# Fitting a helical minibinder to a DUF4296 protein

The binder covered a mostly helical face of a DUF4296 domain-containing protein from Flavobacteriaceae, where aliphatic and aromatic side chains lay among polar and charged ones. A 67-residue minibinder, it laid two helices across that surface. All structures and outcomes here came from prediction rather than measurement, and real binding may differ.

Target sequence: MKYLMLLLILGLGMGCAKDIRPKKPDNLIAKEQMVNVLYDIAILNAAKGALKNVLEEEGIYPQKYLFEKHKIDSLQFAQSNDYYSYDVSTYEEIIDQVNAKIEAQRKIYEDKVDKEAKRQQRKKDSIRKLSDRVNQALIKPDVKAKTDTTQ

Starting binder: DDDDDDAFDDYLYRLVDFLIEFLAAIRRAKRSGNPEEVERLKRRFRRAMRQLNAQFEALLERRERRR

Backbone model:
Amino acid sequence: MKYLMLLLILGLGMGCAKDIRPKKPDNLIAKEQMVNVLYDIAILNAAKGALKNVLEEEGIYPQKYLFEKHKIDSLQFAQSNDYYSYDVSTYEEIIDQVNAKIEAQRKIYEDKVDKEAKRQQRKKDSIRKLSDRVNQALIKPDVKAKTDTTQ
Amino acid sequence: DDDDDDAFDDYLYRLVDFLIEFLAAIRRAKRSGNPEEVERLKRRFRRAMRQLNAQFEALLERRERRR
């Protein structure tokens, strides 16, 4: 009976061995695909407040859509995530690529907004110049009769 | 149904936020030249990821029971 209690204690200690490296799944999501999956999730997370009503009207659920797009299933994702998260350096590489994609997309968007703002400013300037010419014609209908009044 | 789908979507959003923030913390500890802090953060990362994975598996089990 003494050794049976010792075996029970050892069994409880084995619960703490959950730091054992997970087995590589047969259908492991490749690192490049994992980057693309996590990137898509990050973009949807950032946009979810603006998109929620549109997605609901169309019957689109982000998780279901993303897994169909990437041809993965939920169990495959869970097992792949567990495998990669044990090796923190590998997951750092994956997330570094996700962050790089997010930053590249942010710069593209910022450039588009800046170009549109410059286009709108050029339109305002053109309208003001036209308005100034019309006002001059209305106020000074005969410039030849009015010589250089300095003011 | 809709509640389950919202829970899966919420899980994925929390996962990505966690990954970005926690791995940034590990990078900062590496830049500070504090290898003991880096190893502590790596262990905390693995534990937190196991908890997040368990939450996802629980959502999957709930969905399977409803089918």

Each design made replacements in the best binder so far, the incumbent, and was compared with it.

## Design 1

Leu12Phe changed a residue resting on the target's Ile41, Gln63 and Phe77, while Ile26Leu changed one grazing Val88 and Glu92. Bearing these replacements, the binder was predicted to bind far less strongly. Phe12 reached target Phe67 and Leu26 packed on Glu92, but the binder shifted and its N-terminal end lost target Tyr61 and Pro62. The ring may have been too bulky for its site.

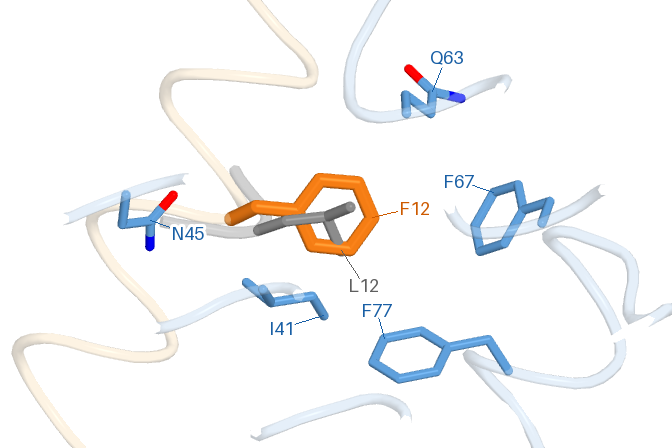
Leu12Phe, with the old side chain in gray, the new in orange, and target Ile41, Asn45, Gln63, Phe67 and Phe77 in blue. Only one of the repeated predictions is pictured each time, with dashes for its possible hydrogen bonds; a bond that most other predictions lack is treated as absent in the text.

## Design 2

Tyr13Gln, Val16Lys and Arg46Tyr came next. The old residues lay, respectively, on the target's Leu44, Asn45 and Lys48, on Ile41 and Ala42, and on Tyr86. The predicted consequence was much worse binding. No reliable complex emerged, though a lysine charge against nonpolar Ile41 and Ala42 was a plausible liability.

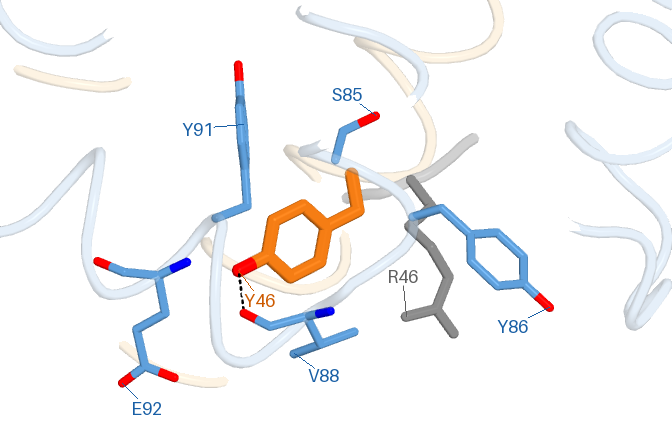
Arg46Tyr with target Ser85, Tyr86, Val88, Tyr91 and Glu92.

## Design 3

Here Asp17Phe, Ile26Val and Met49Gln were examined. Asp17 had hydrogen-bonded to target Asn45, Ile26 had brushed Val88 and Glu92, and Met49 had rested on Ser85. Predicted binding was greatly diminished. The binder could not be placed with confidence, so I could not separate the loss of a hydrogen-bonding group from the losses of nonpolar surface.

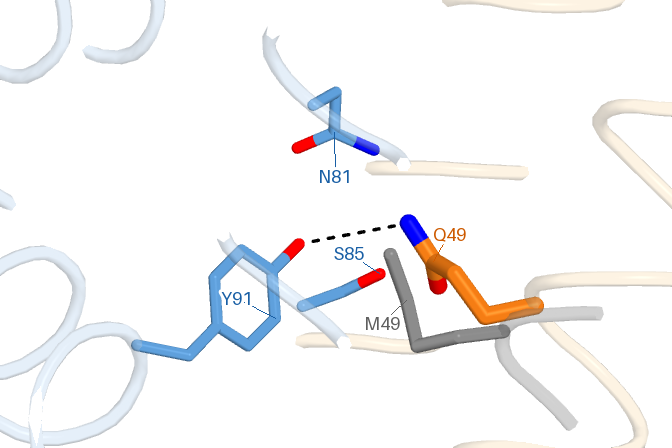
Met49Gln with target Asn81, Ser85 and Tyr91.

## Design 4

Phe8Tyr added a hydroxyl to a ring lying on target Gln63, and Lys42Arg altered a side chain lying on Val88. The pair sharply weakened predicted binding. Both were conservative, and with no dependable pose there were no contacts to explain the result.

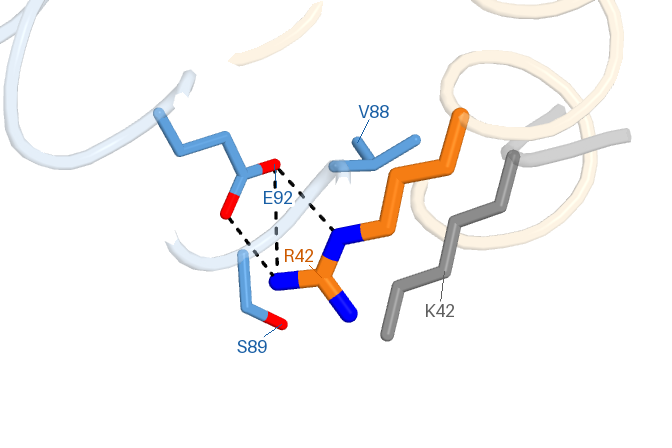
Lys42Arg with target Val88, Ser89 and Glu92.

## Design 5

Leu19Lys, Leu23Ile and Leu60Arg removed leucines that had packed, respectively, on the target's Leu38, Tyr91 and Ile95, on Glu92 and Ile95, and on Ser74. In this variant, predicted recognition was far poorer than in the incumbent. Again the placement was uncertain. I suspected Lys19, which brought a charge to a hydrophobic patch.

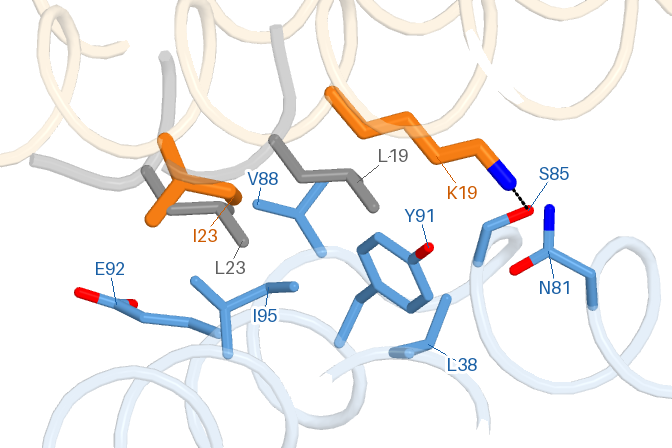
Leu19Lys and Leu23Ile with target Leu38, Asn81, Ser85, Val88, Tyr91, Glu92 and Ile95.

## Design 6

Tyr13Thr, Arg46Ile and Phe56Ile shortened three side chains. Tyr13 had covered target Leu44, Asn45 and Lys48, Arg46 had met Tyr86, and Phe56 had spanned Phe67, Ser74, Phe77 and Ala78. Against the incumbent, predicted binding was about equivalent. Thr13 and Ile56 scarcely reached the target, and Ile46 packed on Val88. The binder shifted, bringing its Phe8 onto target Phe67 and Ser74, which perhaps made up for the missing ring at 56.

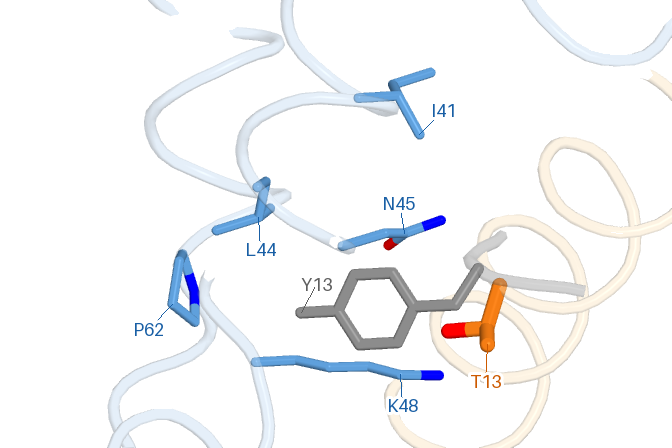
Tyr13Thr with target Ile41, Leu44, Asn45, Lys48 and Pro62.

## Design 7

Ile26His changed the light contact with target Val88 and Glu92, and Arg50Tyr removed an arginine paired with target Asp19. With these replacements, the binder was expected to bind less strongly. His26 hydrogen-bonded to Glu92, but Tyr50 only skimmed Asp82. The lost salt bridge probably outweighed the new bond.

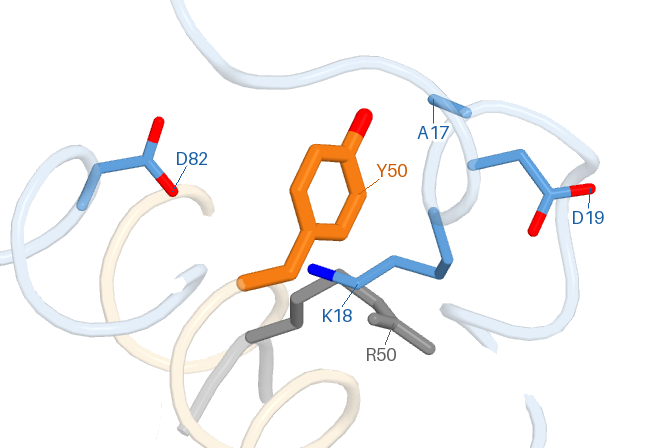
Arg50Tyr with target Ala17, Lys18, Asp19 and Asp82.

## Design 8

Tyr13Met and Phe56Leu removed the rings on the target's Leu44–Lys48 stretch and around Phe77, and Lys30Arg altered a salt bridge to Glu92. The computed consequence was worse binding. Arg30 kept its bridge, while Met13 retained only Asn45 and Leu56 only Ala78. Design 6 had tolerated losing both rings, so the accompanying loss of binder Arg50's bridge to target Asp19 may have mattered more.

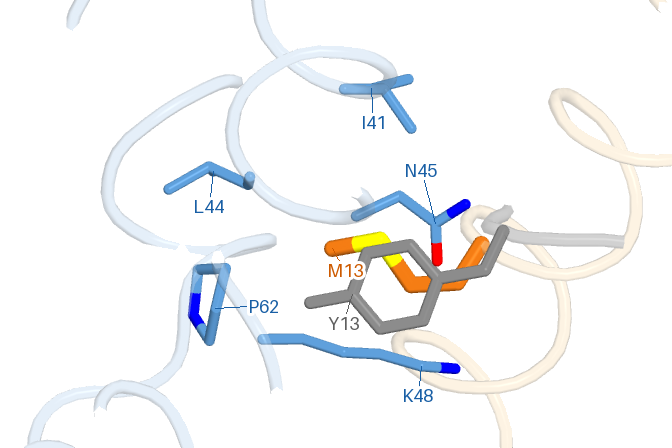
Tyr13Met with target Ile41, Leu44, Asn45, Lys48 and Pro62.

## Design 9

This design examined Asp9Asn and Val16Ile. Asp9 had touched target Pro62 and hydrogen-bonded to the Gln63 backbone, while Val16 had sat on Ile41 and Ala42. Predicted binding was diminished. Asn9 still bonded to Gln63 and Ile16 added Asn45, so the contacts offered little explanation, although a negative charge had gone.

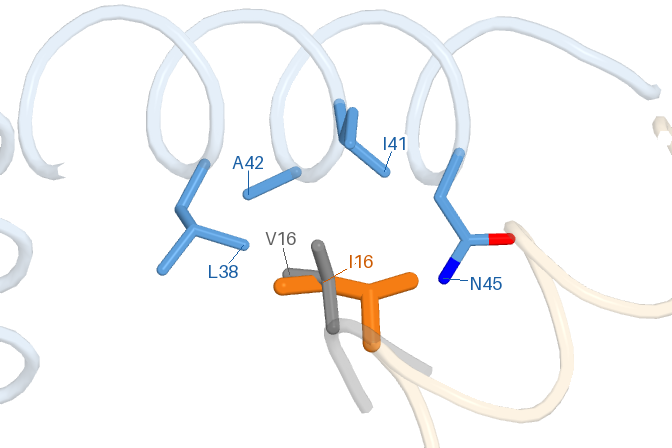
Val16Ile with target Leu38, Ile41, Ala42 and Asn45.

## Design 10

Asp9Glu and Val16Leu revisited the same sites, by target Pro62 and Gln63 and by Ile41 and Ala42, and Glu57Ile changed a residue with no lasting target contact. Together they strengthened predicted binding, and the design became the incumbent.

Glu9 formed a salt bridge with target Lys52, Leu16 packed on Ile41 and Asn45, and Ile57 settled on Leu75, Ala78 and Gln79. The binder shifted, bringing its Phe8 against target Phe67, Ser74 and Phe77. Turning an idle charge into hydrophobic packing likely helped, but the credit could not be divided.

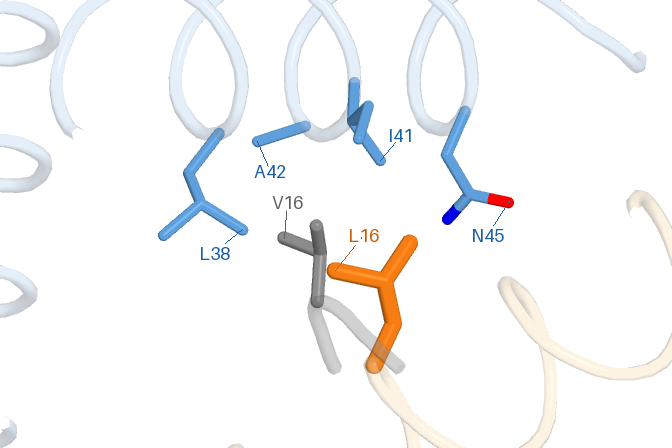
Val16Leu with target Leu38, Ile41, Ala42 and Asn45.

## Design 11

Asp5Gln changed a residue now hydrogen-bonded to target Gln63, and Tyr13Asp removed the ring on Asn45 and Lys48. In this variant, predicted recognition improved over the incumbent, and both replacements were carried forward. Gln5 packed on Gln63, while Asp13 formed a salt bridge with Lys48. That lysine seemed better served by an opposite charge than by a ring.

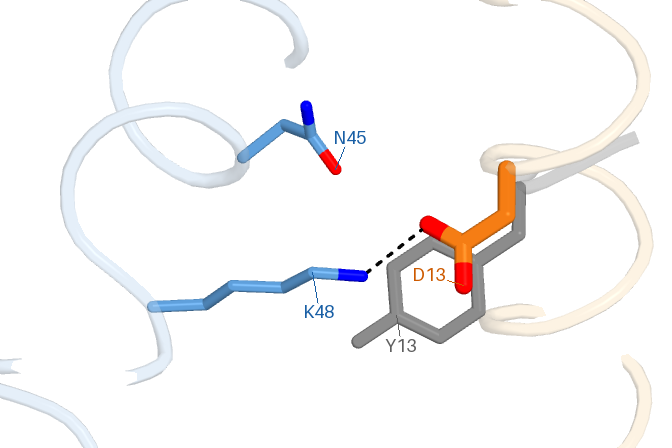
Tyr13Asp with target Asn45 and Lys48.

## Design 12

Tyr11Glu replaced a residue that packed on target Phe77 and Ala78 and hydrogen-bonded to Asn81, and Asp13Tyr restored tyrosine in place of the Lys48 salt bridge. Relative to the incumbent, computed binding was far worse. Glu11 found no steady partner, Tyr13 returned to Leu44, Asn45 and Lys48, and the pose moved, taking binder Phe8 off target Leu66 and Phe77. Giving up aromatic packing and a charge pair together probably accounted for the drop.

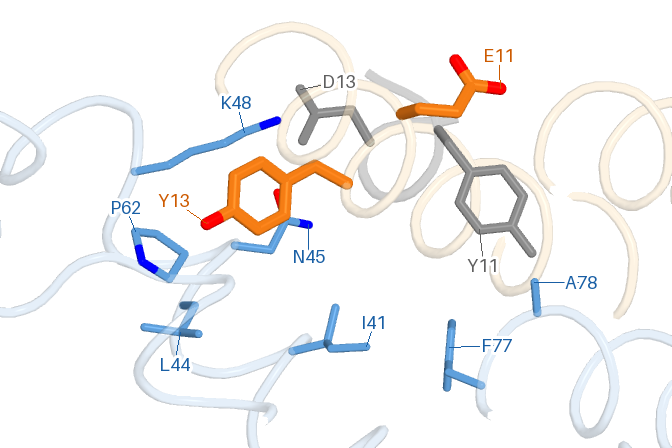
Asp13Tyr and Tyr11Glu with target Ile41, Leu44, Asn45, Lys48, Pro62, Phe77 and Ala78.

## Design 13

Leu12Tyr, Arg46Tyr and Leu60Trp introduced rings where the old residues had met, respectively, the target's Ile41 and Phe77, Tyr86, and Ser74 and Leu75. Bearing all three, the binder was predicted to bind much less strongly. Tyr46 gained Pro22 and Ser85, but Tyr12 traded Phe77 for Gln63 and Trp60 lost Leu75. Binder Phe8 also left target Leu66 and Phe67. As in design 1, a ring at 12 may have disturbed the seating of the first helix.

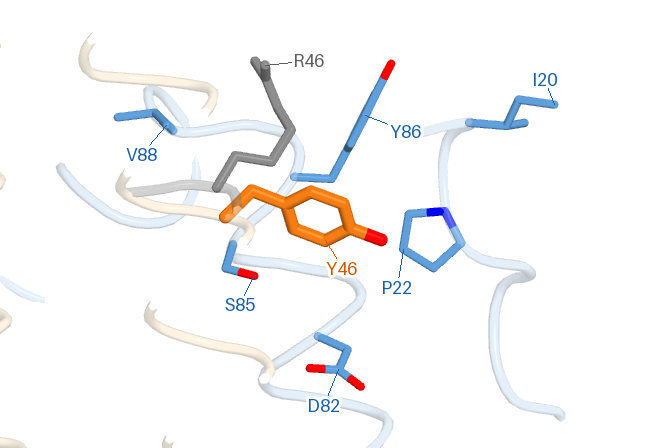
Arg46Tyr with target Ile20, Pro22, Asp82, Ser85, Tyr86 and Val88.

## Design 14

The replacements were Leu16Tyr, Arg50Met and Ile57Trp. Leu16 had packed on target Ile41 and Asn45, and Ile57 on Leu75, Ala78 and Gln79. Arg50 had tied together the target's Ile20 backbone, Pro22 and Asp82. The predicted consequence was a large loss of binding. Trp57 kept its site and added a hydrogen bond to Asp82, but Tyr16 held only Ala42 and Met50 had no stable contact. Echoing design 7, position 50 appeared to need arginine's charge and hydrogen-bond donors.

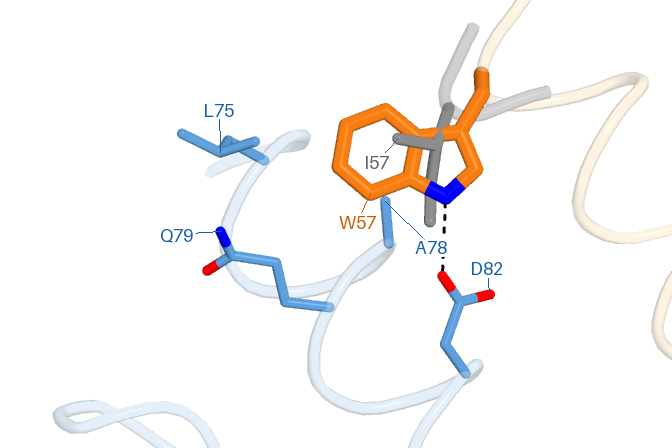
Ile57Trp with target Leu75, Ala78, Gln79 and Asp82.

## Design 15

Here Gln5Asp and Phe8Val were examined. Gln5 had touched target Gln63, and Phe8 had spread over Gln63, Leu66, Phe67, Ser74 and Phe77. Predicted binding was essentially unaffected, and the incumbent stayed. Val8 kept Gln63, Phe67 and Ser74, while Asp5 gained Tyr61 and a salt bridge to Lys64. The new charge pair may have offset the lost packing.

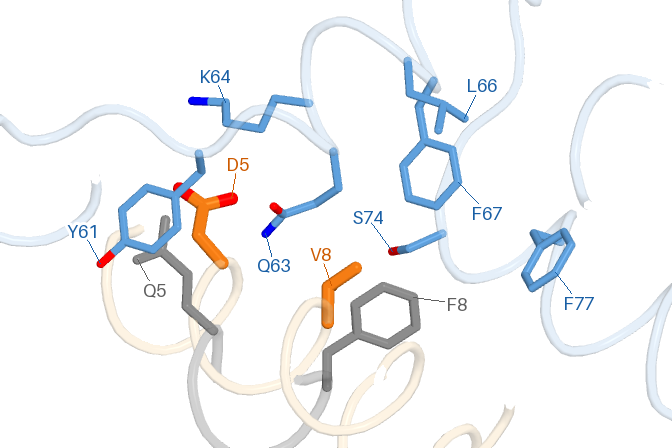
Phe8Val and Gln5Asp with target Tyr61, Gln63, Lys64, Leu66, Phe67, Ser74 and Phe77.

## Design 16

Leu15Phe, Leu19Met and Met49Leu exchanged hydrophobic residues lying, respectively, on the target's Phe77, on Tyr91, and on Ser85 and Tyr91. The combination weakened predicted binding. Phe15 left Phe77 for Leu38 and Asn81, Met19 added Ile95, and Leu49 kept the same partners. Losing Phe77 may have hurt, but the contacts gave no clear answer.

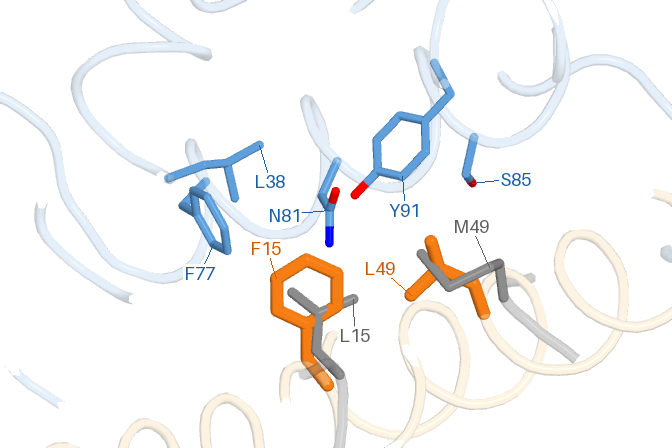
Met49Leu and Leu15Phe with target Leu38, Phe77, Asn81, Ser85 and Tyr91.

## Design 17

Leu19Ile, Leu23Gln and Lys42Arg changed residues packed on target Tyr91, Ile95 and Val88, respectively. In this variant, predicted recognition was better than in the incumbent, which it replaced. Each new residue kept the old contact and added to it: Ile19 reached Ile95, Gln23 hydrogen-bonded to Asn99, and Arg42 formed a salt bridge with Glu92.

Long polar side chains can pack with their stems and bond with their tips, which plausibly suited this edge of the site. Lys42Arg had also appeared in design 4, so that loss more likely reflected Phe8Tyr or the earlier background.

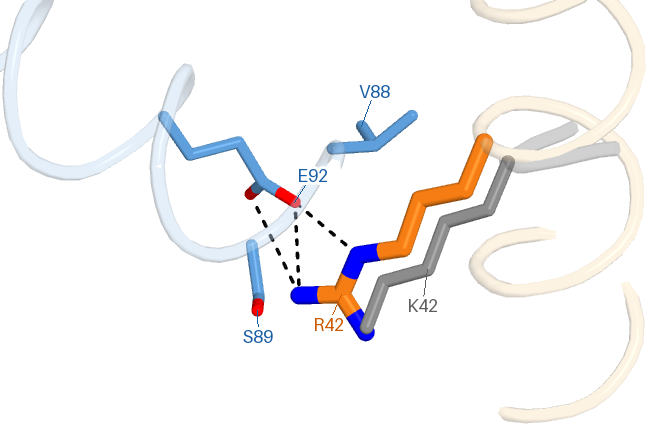
Lys42Arg with target Val88, Ser89 and Glu92.

## Design 18

Phe56Met replaced a ring on target Ser74 and Ala78, and Glu61Asp shortened a residue that just reached Gln79. Compared with the incumbent, predicted binding was about the same, and neither was kept. Met56 only grazed Ala78, and Asp61 grazed Leu75. Binder Leu12 and Leu16 picked up target Phe77 and Ala42, perhaps compensating. As in design 6, the ring at 56 seemed dispensable.

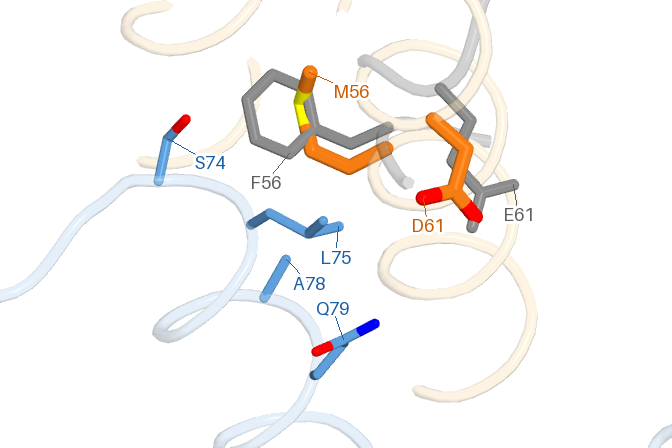
Phe56Met and Glu61Asp with target Ser74, Leu75, Ala78 and Gln79.

## What the target wanted

The best binder was design 17, predicted to bind far better than the start, with a confidently modelled interface. It carried Asp5Gln, Asp9Glu, Tyr13Asp, Val16Leu, Leu19Ile, Leu23Gln, Lys42Arg and Glu57Ile.

Final binder: DDDDQDAFEDYLDRLLDFIIEFQAAIRRAKRSGNPEEVERLRRRFRRAMRQLNAQFIALLERRERRR

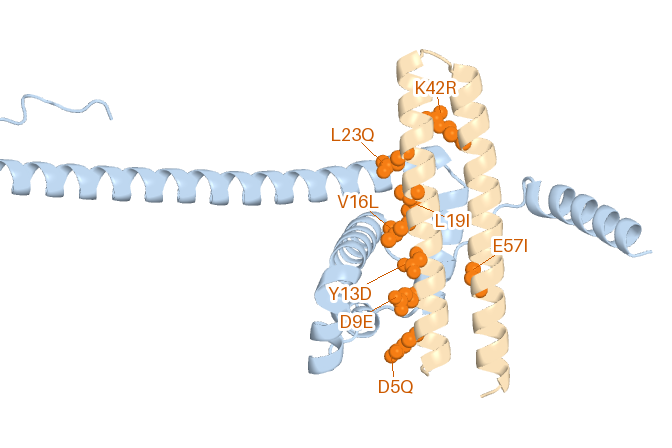
The final complex, with the target in pale blue, the binder in pale orange, and side chains differing from the start as orange spheres.

Since replacements always came in groups, preferences at single positions remained inferences. The predictions favored a mostly aliphatic center: binder Leu12 and Leu16 on target Ile41, Leu15 on Phe77, Ile19 on Tyr91 and Ile95, Met49 on Ser85 and Tyr91, and Ile57 and Leu60 around Leu75. Binder Tyr11 supplied a ring for target Phe77 and a hydrogen bond to Asn81. Binder Phe8 packed broadly nearby, although valine was tolerated there alongside Asp5.

Around that center, they favored matched charges and hydrogen bonds. In the final model, binder Glu9 and Asp13 paired with target Lys48, Lys30 and Arg42 with Glu92, and Arg50 with Asp82, while Gln23 bonded to Asn99 and Asn53 to Asn81 and Ser85.

The predictions argued against rings at binder positions 12, 15 and 16, lysine at 16 or 19, and giving up Tyr11 or Arg50. Tyrosine at 8 or 46 also appeared only in designs with much weaker predicted binding. On the whole, they favored moderately sized nonpolar side chains on the hydrophobic patches and complementary polar ones along the rim.